Side-chain replacements in a nanobody designed against HesB

Target, the Fe-S cluster assembly protein HesB from Pseudonocardiaceae: MLVLTPAAVAVVNTLTTAQGWSEDAGLRISAADAPEEGRLQVELAPEPAAQDQVLADSGARVFLDPSAASTLDDKVLDADIDEQGAAHFVLGAQTNDNHTP

Starting nanobody: QVQLQESGGGLVQPGGSLRLSCAASGLTSSINAMGWFRQAPGKEREFVAMIYWFGGSTDYADSVKGRFTISRDNGKNTVYLQMDSLKPEDTAVYYCAAVDINYIPGPRPGAYDSWGQGTQVTVSS

Predicted complex (target, then binder):
């Protein structure tokens, strides 16, 4: 299951609150362009899609489409906000070892 | 739009070293990560190395681990690829690539939004 750092929690909460949407809003991660290419898009969403996995951590909501949920299962989401106010999301491994002998 | 310009390619003997540079210009505030790919004649473009813009986390292809180091200038829009212990198998055109902040980078070329023109690296005795 994807894990959020405290920084990522804070960034998601900041972004969703700034939008002025309902408490259901969150960060959506999806394979919107081409699922077979494994490219993941990050965007704010007012609510999850019907098939999304929903994660909640300290008020931060993250929505993962089925492809993203599978890809991110062993990852950590980190984040920072730059001087222009843009959010940068970064993935790390919960471990570097994915069961290879 | 982000524009990328590689430099530093050339001819080097096996065991030698080269340092590639990639300068980014244009809308550089939108960069999430930068990386290097390479393409040998008749082969597909393959991942070499990547660095996240914030935090500086890196990743490398297994074939270059321990020999290549990706880095960036602090506060500048330039990344470097230090290539040590070069082998003939490293001969290729090396491309710089960048990922927009709306996307997460991956090991495939399709994950990258912007590309440089490439710089030739030839490792030959």
């Amino acid at each position: 299951m994807l894990v959020l750092t405290p920084a990522a929690v804070a960034v998601v909460n900041t972004l969703t609150t700034a939008q002025g949407w309902s408490e259901d809003a969150g960060l959506r991660i999806s394979a919107a362009d081409a699922p077979e290419e494994g490219r993941l898009q990050v965007e704010l969403a007012p609510e999850p899609a019907a098939q999304d996995q929903v994660l909640a951590d300290s008020g931060a909501r993250v929505f993962l489409d089925p492809s993203a949920a599978s890809t991110l299962d062993d990852k950590v989401l980190d984040a920072d906000i730059d001087e222009q106010g843009a959010a940068h999301f970064v993935l790390g491994a919960q471990t570097n070892d994915n069961h290879t002998p | 739009q982000v524009q990328l310009q590689e430099s530093g390619g050339g001819l080097v003997q096996p065991g030698g070293s080269l340092r590639l540079s990639c300068a980014a210009s244009g809308l550089t505030s939108s960069i999430n990560a930068m990386g290097w790919f390479r393409q040998a004649p008749g082969k597909e473009r393959e991942f070499v190395a990547m660095i996240y813009w914030f935090g500086g986390s890196t990743d490398y292809a297994d074939s270059v681990k321990g020999r290549f180091t990706i880095s960036r200038d602090n506060g500048k829009n330039t990344v470097y690829l230090q290539m040590d212990s070069l082998k003939p198998e490293d001969t290729a055109v090396y491309y710089c690539a960048a990922v927009d902040i709306n996307y997460i980078p991956g090991p495939r070329p399709g994950a990258y939004d912007s590309w440089g023109q490439g710089t030739q690296v030839t490792v030959s005795s």

The site consists mainly of target strand residues L40 to V42 and A86 to L91, with R39 in an adjoining loop. In the binder's CDR3, N102 and I104 form backbone-to-backbone hydrogen bonds with target V42 and L40, Y103 lies against target R39 and Q41, and D113 forms a salt bridge with target R39. CDR1 and CDR2 meet the target around H88 to V90.

Numbering is sequential along each chain and follows no antibody scheme. Residues belong to the binder unless marked as the target's. All structures and effects are computed, and none has been confirmed by experiment. Each trial is made from and compared with the current lead, initially the starting nanobody.

Trial 1. Together, I101F, R108Y and D113Q are expected to reduce affinity greatly. In the current lead, I101 rests on target A86 and H88, R108 grazes target E36 and E37, and D113 pairs with target R39. The variant cannot be placed reliably. Lost charge pairing and a bulkier group at 101 are both plausible causes, and the trial does not separate them.

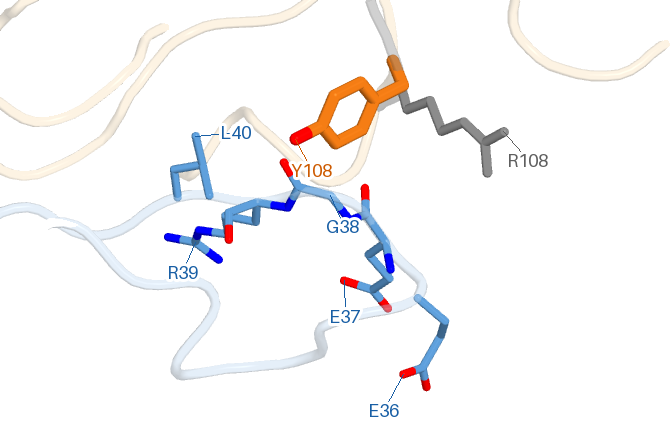
R108Y laid onto the earlier design's pose near target E36 to L40, with the old side chain gray, the new one orange and target residues blue. Only one of the repeated predictions is pictured each time, with dashes for its possible hydrogen bonds; only those that persist from model to model count as bonds in the text.

Trial 2. Y103E brings a large predicted loss of affinity. The tyrosine lies against target R39 and Q41, whereas the glutamate variant has no dependable pose. Although a carboxylate could in principle pair with the arginine, it apparently cannot stand in for the broad aromatic face.

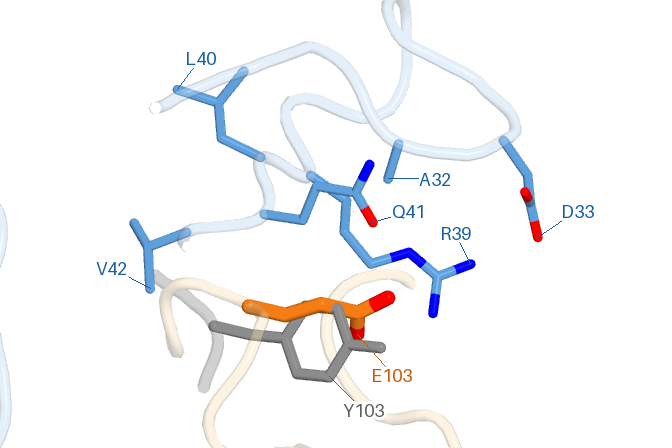
Y103E with target A32, R39 and Q41.

Trial 3. Combining I101V with Y103A is expected to reduce affinity. Both replacements shorten a contacting side chain, one beside target A86 and H88 and the other beside target R39 and Q41. The new arrangement is uncertain, but lost packing surface at either position could account for the decline.

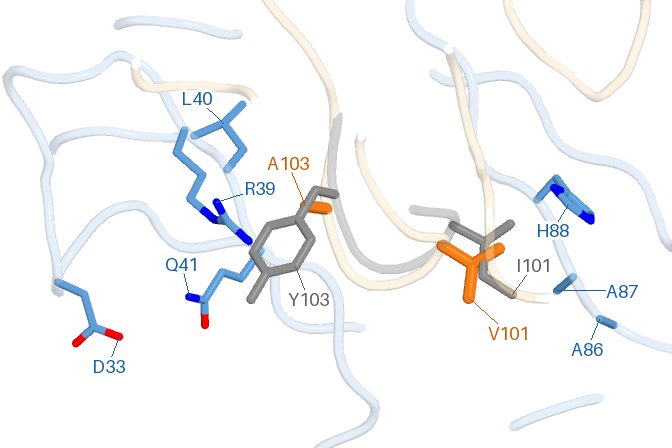
Y103A and I101V with target R39, Q41, A86 and H88.

Trial 4. P107R leaves predicted affinity about the same. Neither proline nor arginine keeps a stable contact with the target, which fits a tolerant position outside the interface. Y103 gains a hydrogen bond to target R39 without evident benefit, and the starting nanobody remains the current lead.

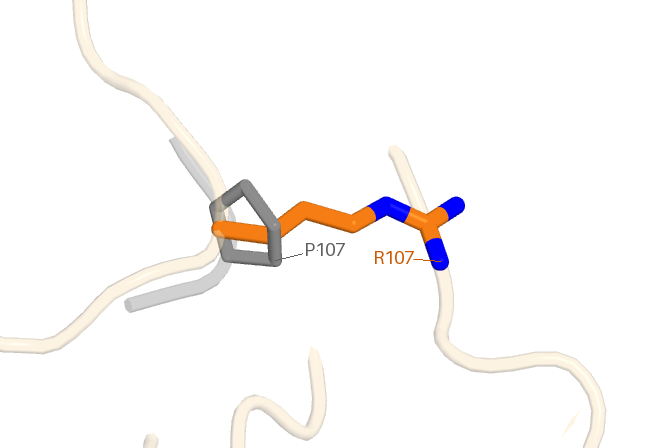
P107R, with no target residue close enough to be drawn.

Trial 5. With Y103R, expected affinity falls steeply. The ring that covers target R39 and Q41 gives way to a flexible, positive side chain, and no reliable pose emerges. Repulsion from target R39 may contribute, but the opposite charge fares badly too, so loss of the tyrosine is the simpler explanation.

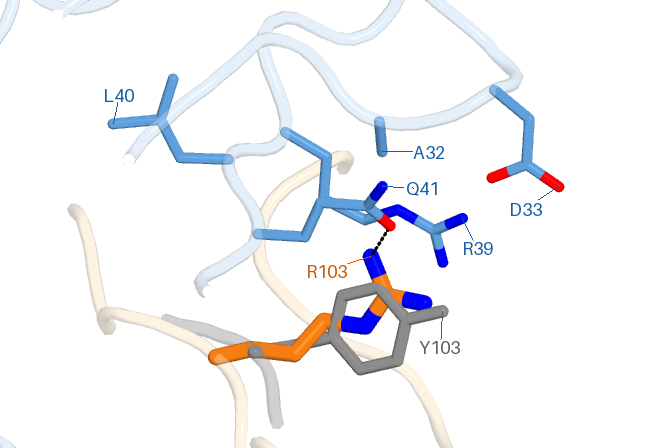
Y103R with target D33, R39 and Q41.

Trial 6. N102L is expected to reduce affinity. N102 bonds to target V42 through backbone atoms that leucine also has, so this contact does not explain the result. The variant's placement is unresolved, and one possibility is that asparagine helps CDR3 hold its shape.

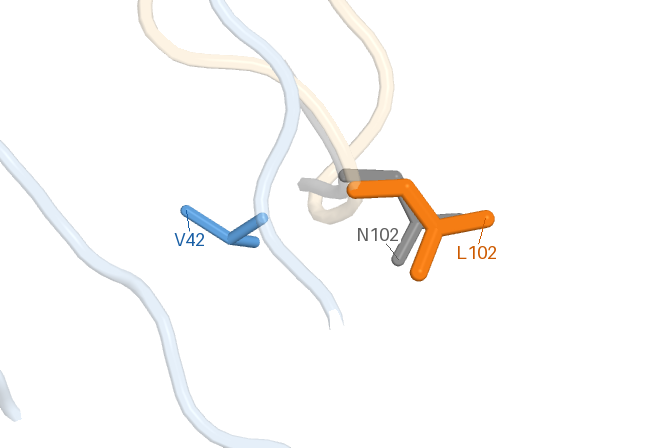
N102L beside target V42.

Trial 7. G55L is expected to enhance affinity, and the variant becomes the current lead. Glycine at this CDR2 position has no lasting contact, while leucine reaches target strand residues A79, D80 and V90. Its branched hydrocarbon side chain probably buries surface that glycine leaves open. Elsewhere, F54 gains contact with target I81, and the backbone of G110 forms a hydrogen bond to target E37.

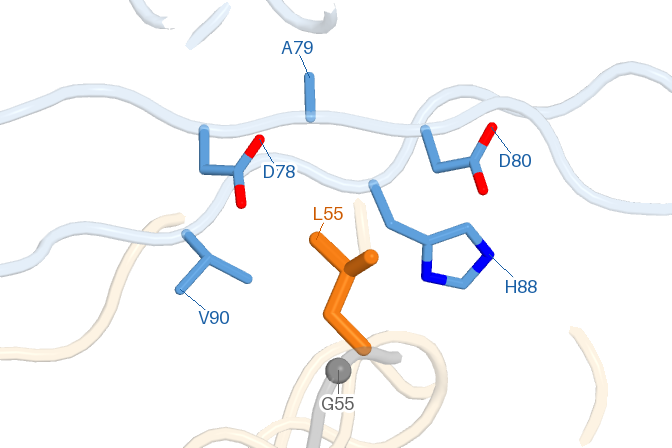
G55L with target A79, D80 and V90.

Trial 8. The set N32V, G106S and R108K is expected to reduce affinity sharply. In the current lead, N32 hydrogen-bonds to the backbone of target F89, G106 skims target E37 to R39, and R108 leans on target E37. Valine cannot make a side-chain hydrogen bond, and serine allows fewer backbone shapes than glycine. With no trustworthy pose and simultaneous changes, the loss cannot be assigned to any one replacement.

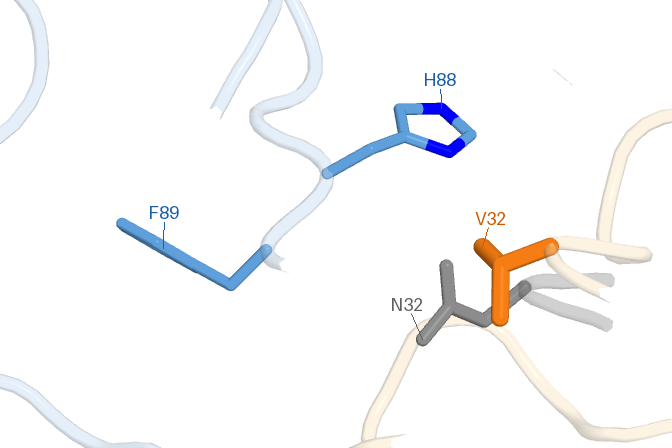
N32V beside target H88 and F89.

Trial 9. Y103I with P109L produces a large drop in predicted affinity. Y103 covers target A32, R39 and Q41 in the current lead, while P109 only brushes target E37. The variant has no well-defined placement. Exchanging a flat ring for a branched chain may spoil the packing, and removing proline may also loosen the loop.

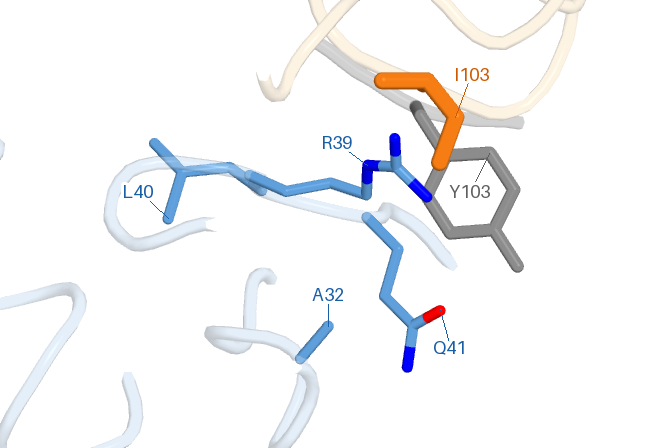
Y103I with target A32, R39 and Q41.

Trial 10. F54L and P107R together are expected to enhance affinity, and both are carried forward. Leucine keeps the phenylalanine's contacts with target D80, I81, D82 and H88, so this patch does not appear to need a ring. R107 still has no steady partner. Y52 gains a hydrogen bond to the backbone of target L91, while the bond from G110 to target E37 is lost. The neutral result of trial 4 points toward F54L as the cause, although that trial uses an earlier lead.

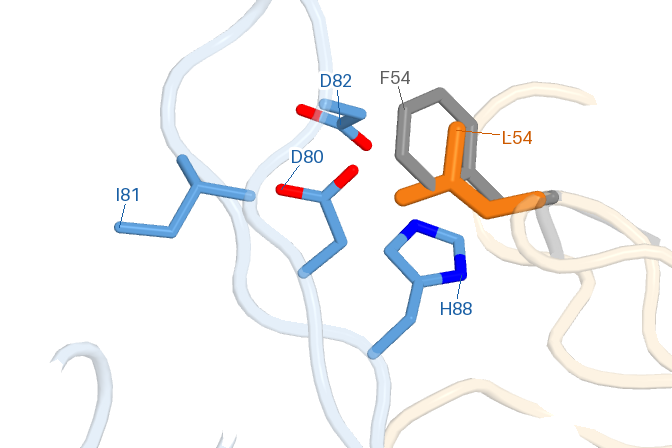
F54L with target D80, I81, D82 and H88.

Trial 11. Y103D is expected to reduce affinity greatly. The aspartate contacts target R39 and forms a salt bridge with it, but the tyrosine's contacts with target A32 and Q41 disappear and the binder shifts position. Even a charge pair that does form seems a poor exchange for the wider coverage of the ring.

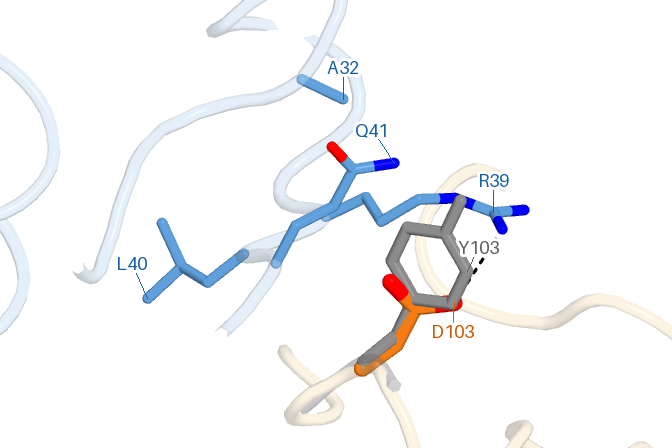
Y103D with target A32, R39 and Q41.

Trial 12. Predicted affinity rises with G106M, which joins the current lead. Glycine scarcely reaches target G38, whereas methionine settles against target L40. I104 also gains packing against target L40, and P105 against target V90, while contacts between L55 and target A79 and between A111 and target R39 are lost. The flexible, nonpolar methionine probably helps close a hydrophobic cluster around the target leucine.

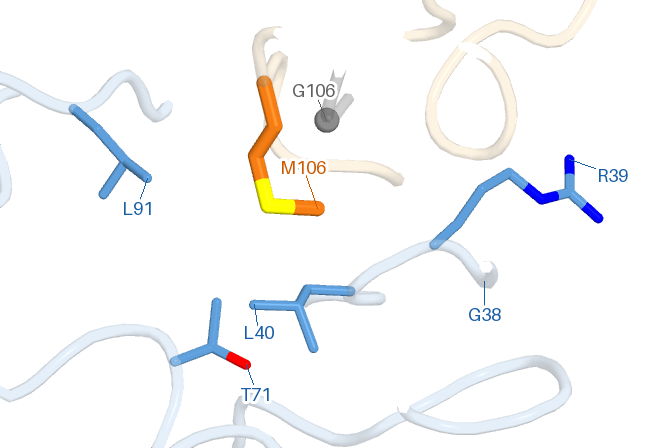
G106M with target G38, L40, T71 and L91.

Trial 13. G110P is expected to reduce affinity and is not kept. Glycine makes only glancing contact with target E37, G38 and R39, and proline does likewise with target E36, E37 and R39. These small differences do not explain the loss, though proline's restricted backbone may play a part.

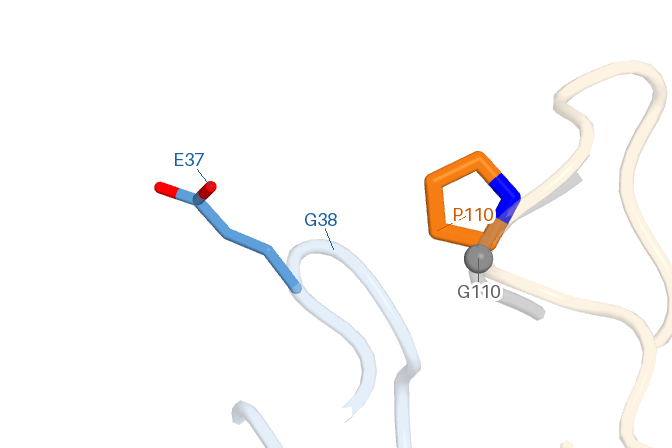
G110P beside target E37 and G38.

Trial 14. The combination of Y52R, L54S and G110P is expected to enhance affinity, and all three enter the current lead. R52 preserves the tyrosine's contact with target V90 and its hydrogen bond to the backbone of target L91. S54 stays against target H88 and trades packing on target D80 to D82 for a hydrogen bond to target D80, a reasonable match of hydroxyl to acidic surface. P110 now rests on target E37. In addition, N32 bonds to target H88, L55 regains target A79, and I101 reaches target A87. Because G110P alone is unfavorable, the gain presumably depends on one or both CDR2 replacements, possibly acting with the proline.

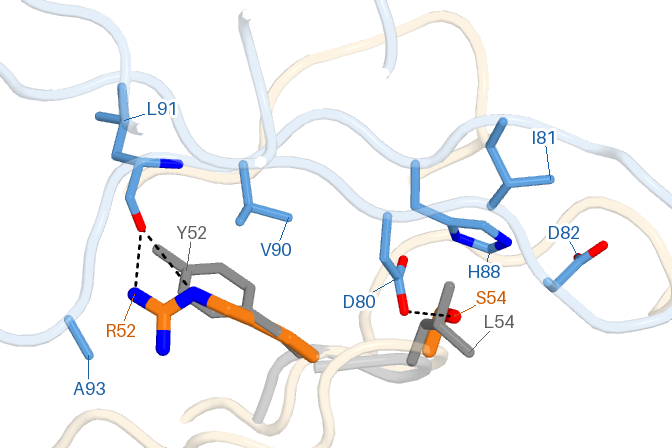
L54S and Y52R with target D80, H88, V90 and L91.

Trial 15. S57L with Y103E lowers expected affinity by a wide margin. S57 has no persistent target contact, Y103 still lies on target R39 and Q41, and the variant cannot be positioned with confidence. Y103E alone has a similar effect in trial 2 and is the likely cause, leaving the effect of S57L unknown.

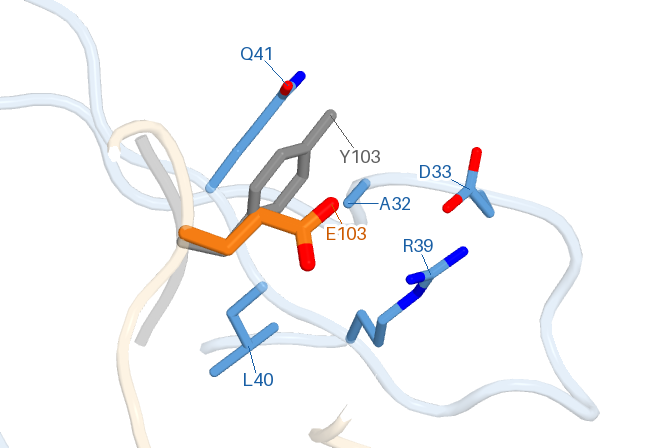
Y103E with target D33, R39 and Q41.

Trial 16. R52G and R107H are jointly expected to reduce affinity. Glycine gives up both the packing on target V90 and the hydrogen bond to target L91, while histidine loses only a faint contact with target D97. The contacts suggest that position 52 matters more, but neither replacement is tested alone.

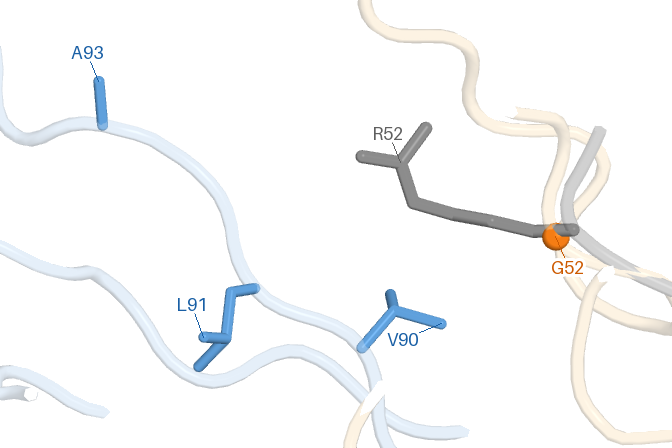
R52G with target V90, L91 and A93.

Trial 17. On its own, Y103I is expected to reduce affinity markedly. The ring lying on target R39 and Q41 is removed, and no reliable pose remains. This replacement could therefore account for trial 9 without P109L, and hydrophobic character alone appears insufficient at 103.

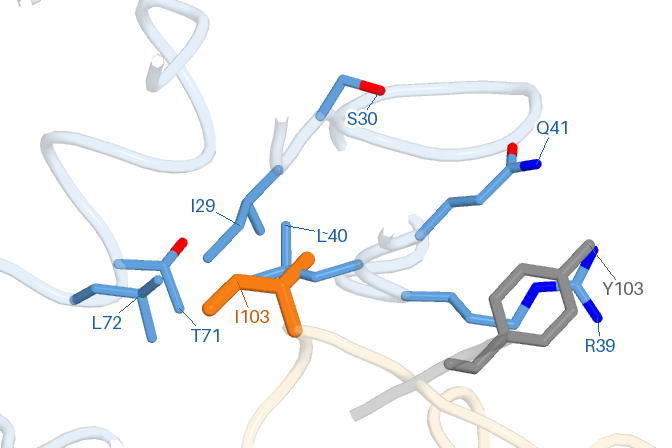
Y103I laid onto the earlier design's pose, with target R39, L40 and Q41.

Trial 18. Y103L with I104V gives a large predicted reduction in affinity, and the current lead stands. Y103 covers target R39 and Q41, while I104 sits among target I29, L40, V42 and L91 and bonds to the backbone of target L40. The variant's contacts are uncertain. Valine might underfill that hydrophobic patch, but every other variant lacking Y103 also declines, so the share due to I104V cannot be judged.

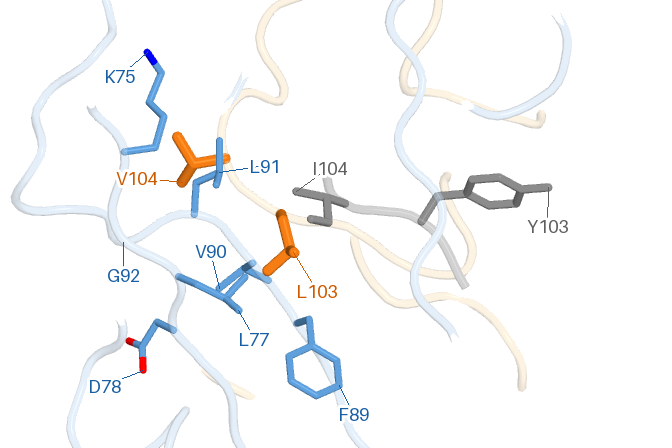
Y103L and I104V laid onto the earlier design's pose, with target L77, F89, V90 and L91.

The best design overall is the one from trial 14. It differs from the start by Y52R, F54S, G55L, G106M, P107R and G110P, has a confidently modelled interface, and is predicted to bind far more strongly than the starting nanobody.

Final nanobody: QVQLQESGGGLVQPGGSLRLSCAASGLTSSINAMGWFRQAPGKEREFVAMIRWSLGSTDYADSVKGRFTISRDNGKNTVYLQMDSLKPEDTAVYYCAAVDINYIPMRRPPAYDSWGQGTQVTVSS

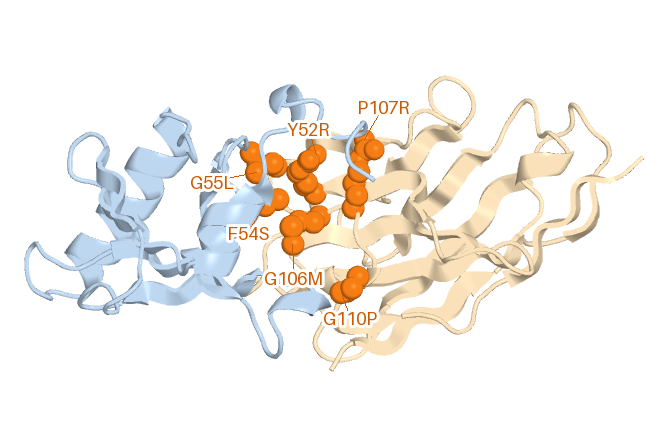
The final complex, with the target pale blue, the binder pale orange and the side chains that differ from the start as orange spheres.

Against HesB, the predictions favor a CDR3 that pairs its backbone with target L40 and V42 through positions 104 and 102, with tyrosine at 103 covering target R39 and Q41. They favor nonpolar side chains around target L40, as supplied by I104 and M106. D113 keeps its salt bridge to target R39, I101 lies on target A87 and H88, and N32 bonds to target H88 and F89, although none of these three is tested alone. In CDR2, the favored arrangement has leucine at 55 against target A79, D80 and V90, and a long side chain at 52 that can both cover target V90 and bond to the backbone of target L91. Position 54 accepts leucine or serine in the combinations tried, and position 107 tolerates proline or arginine.

Above all, the predictions argue against replacing Y103 with a charged or aliphatic residue, even one that offers a salt bridge. They also disfavor leucine at 102, proline at 110 without the accompanying CDR2 replacements and, less certainly, removal of the side chain at 52.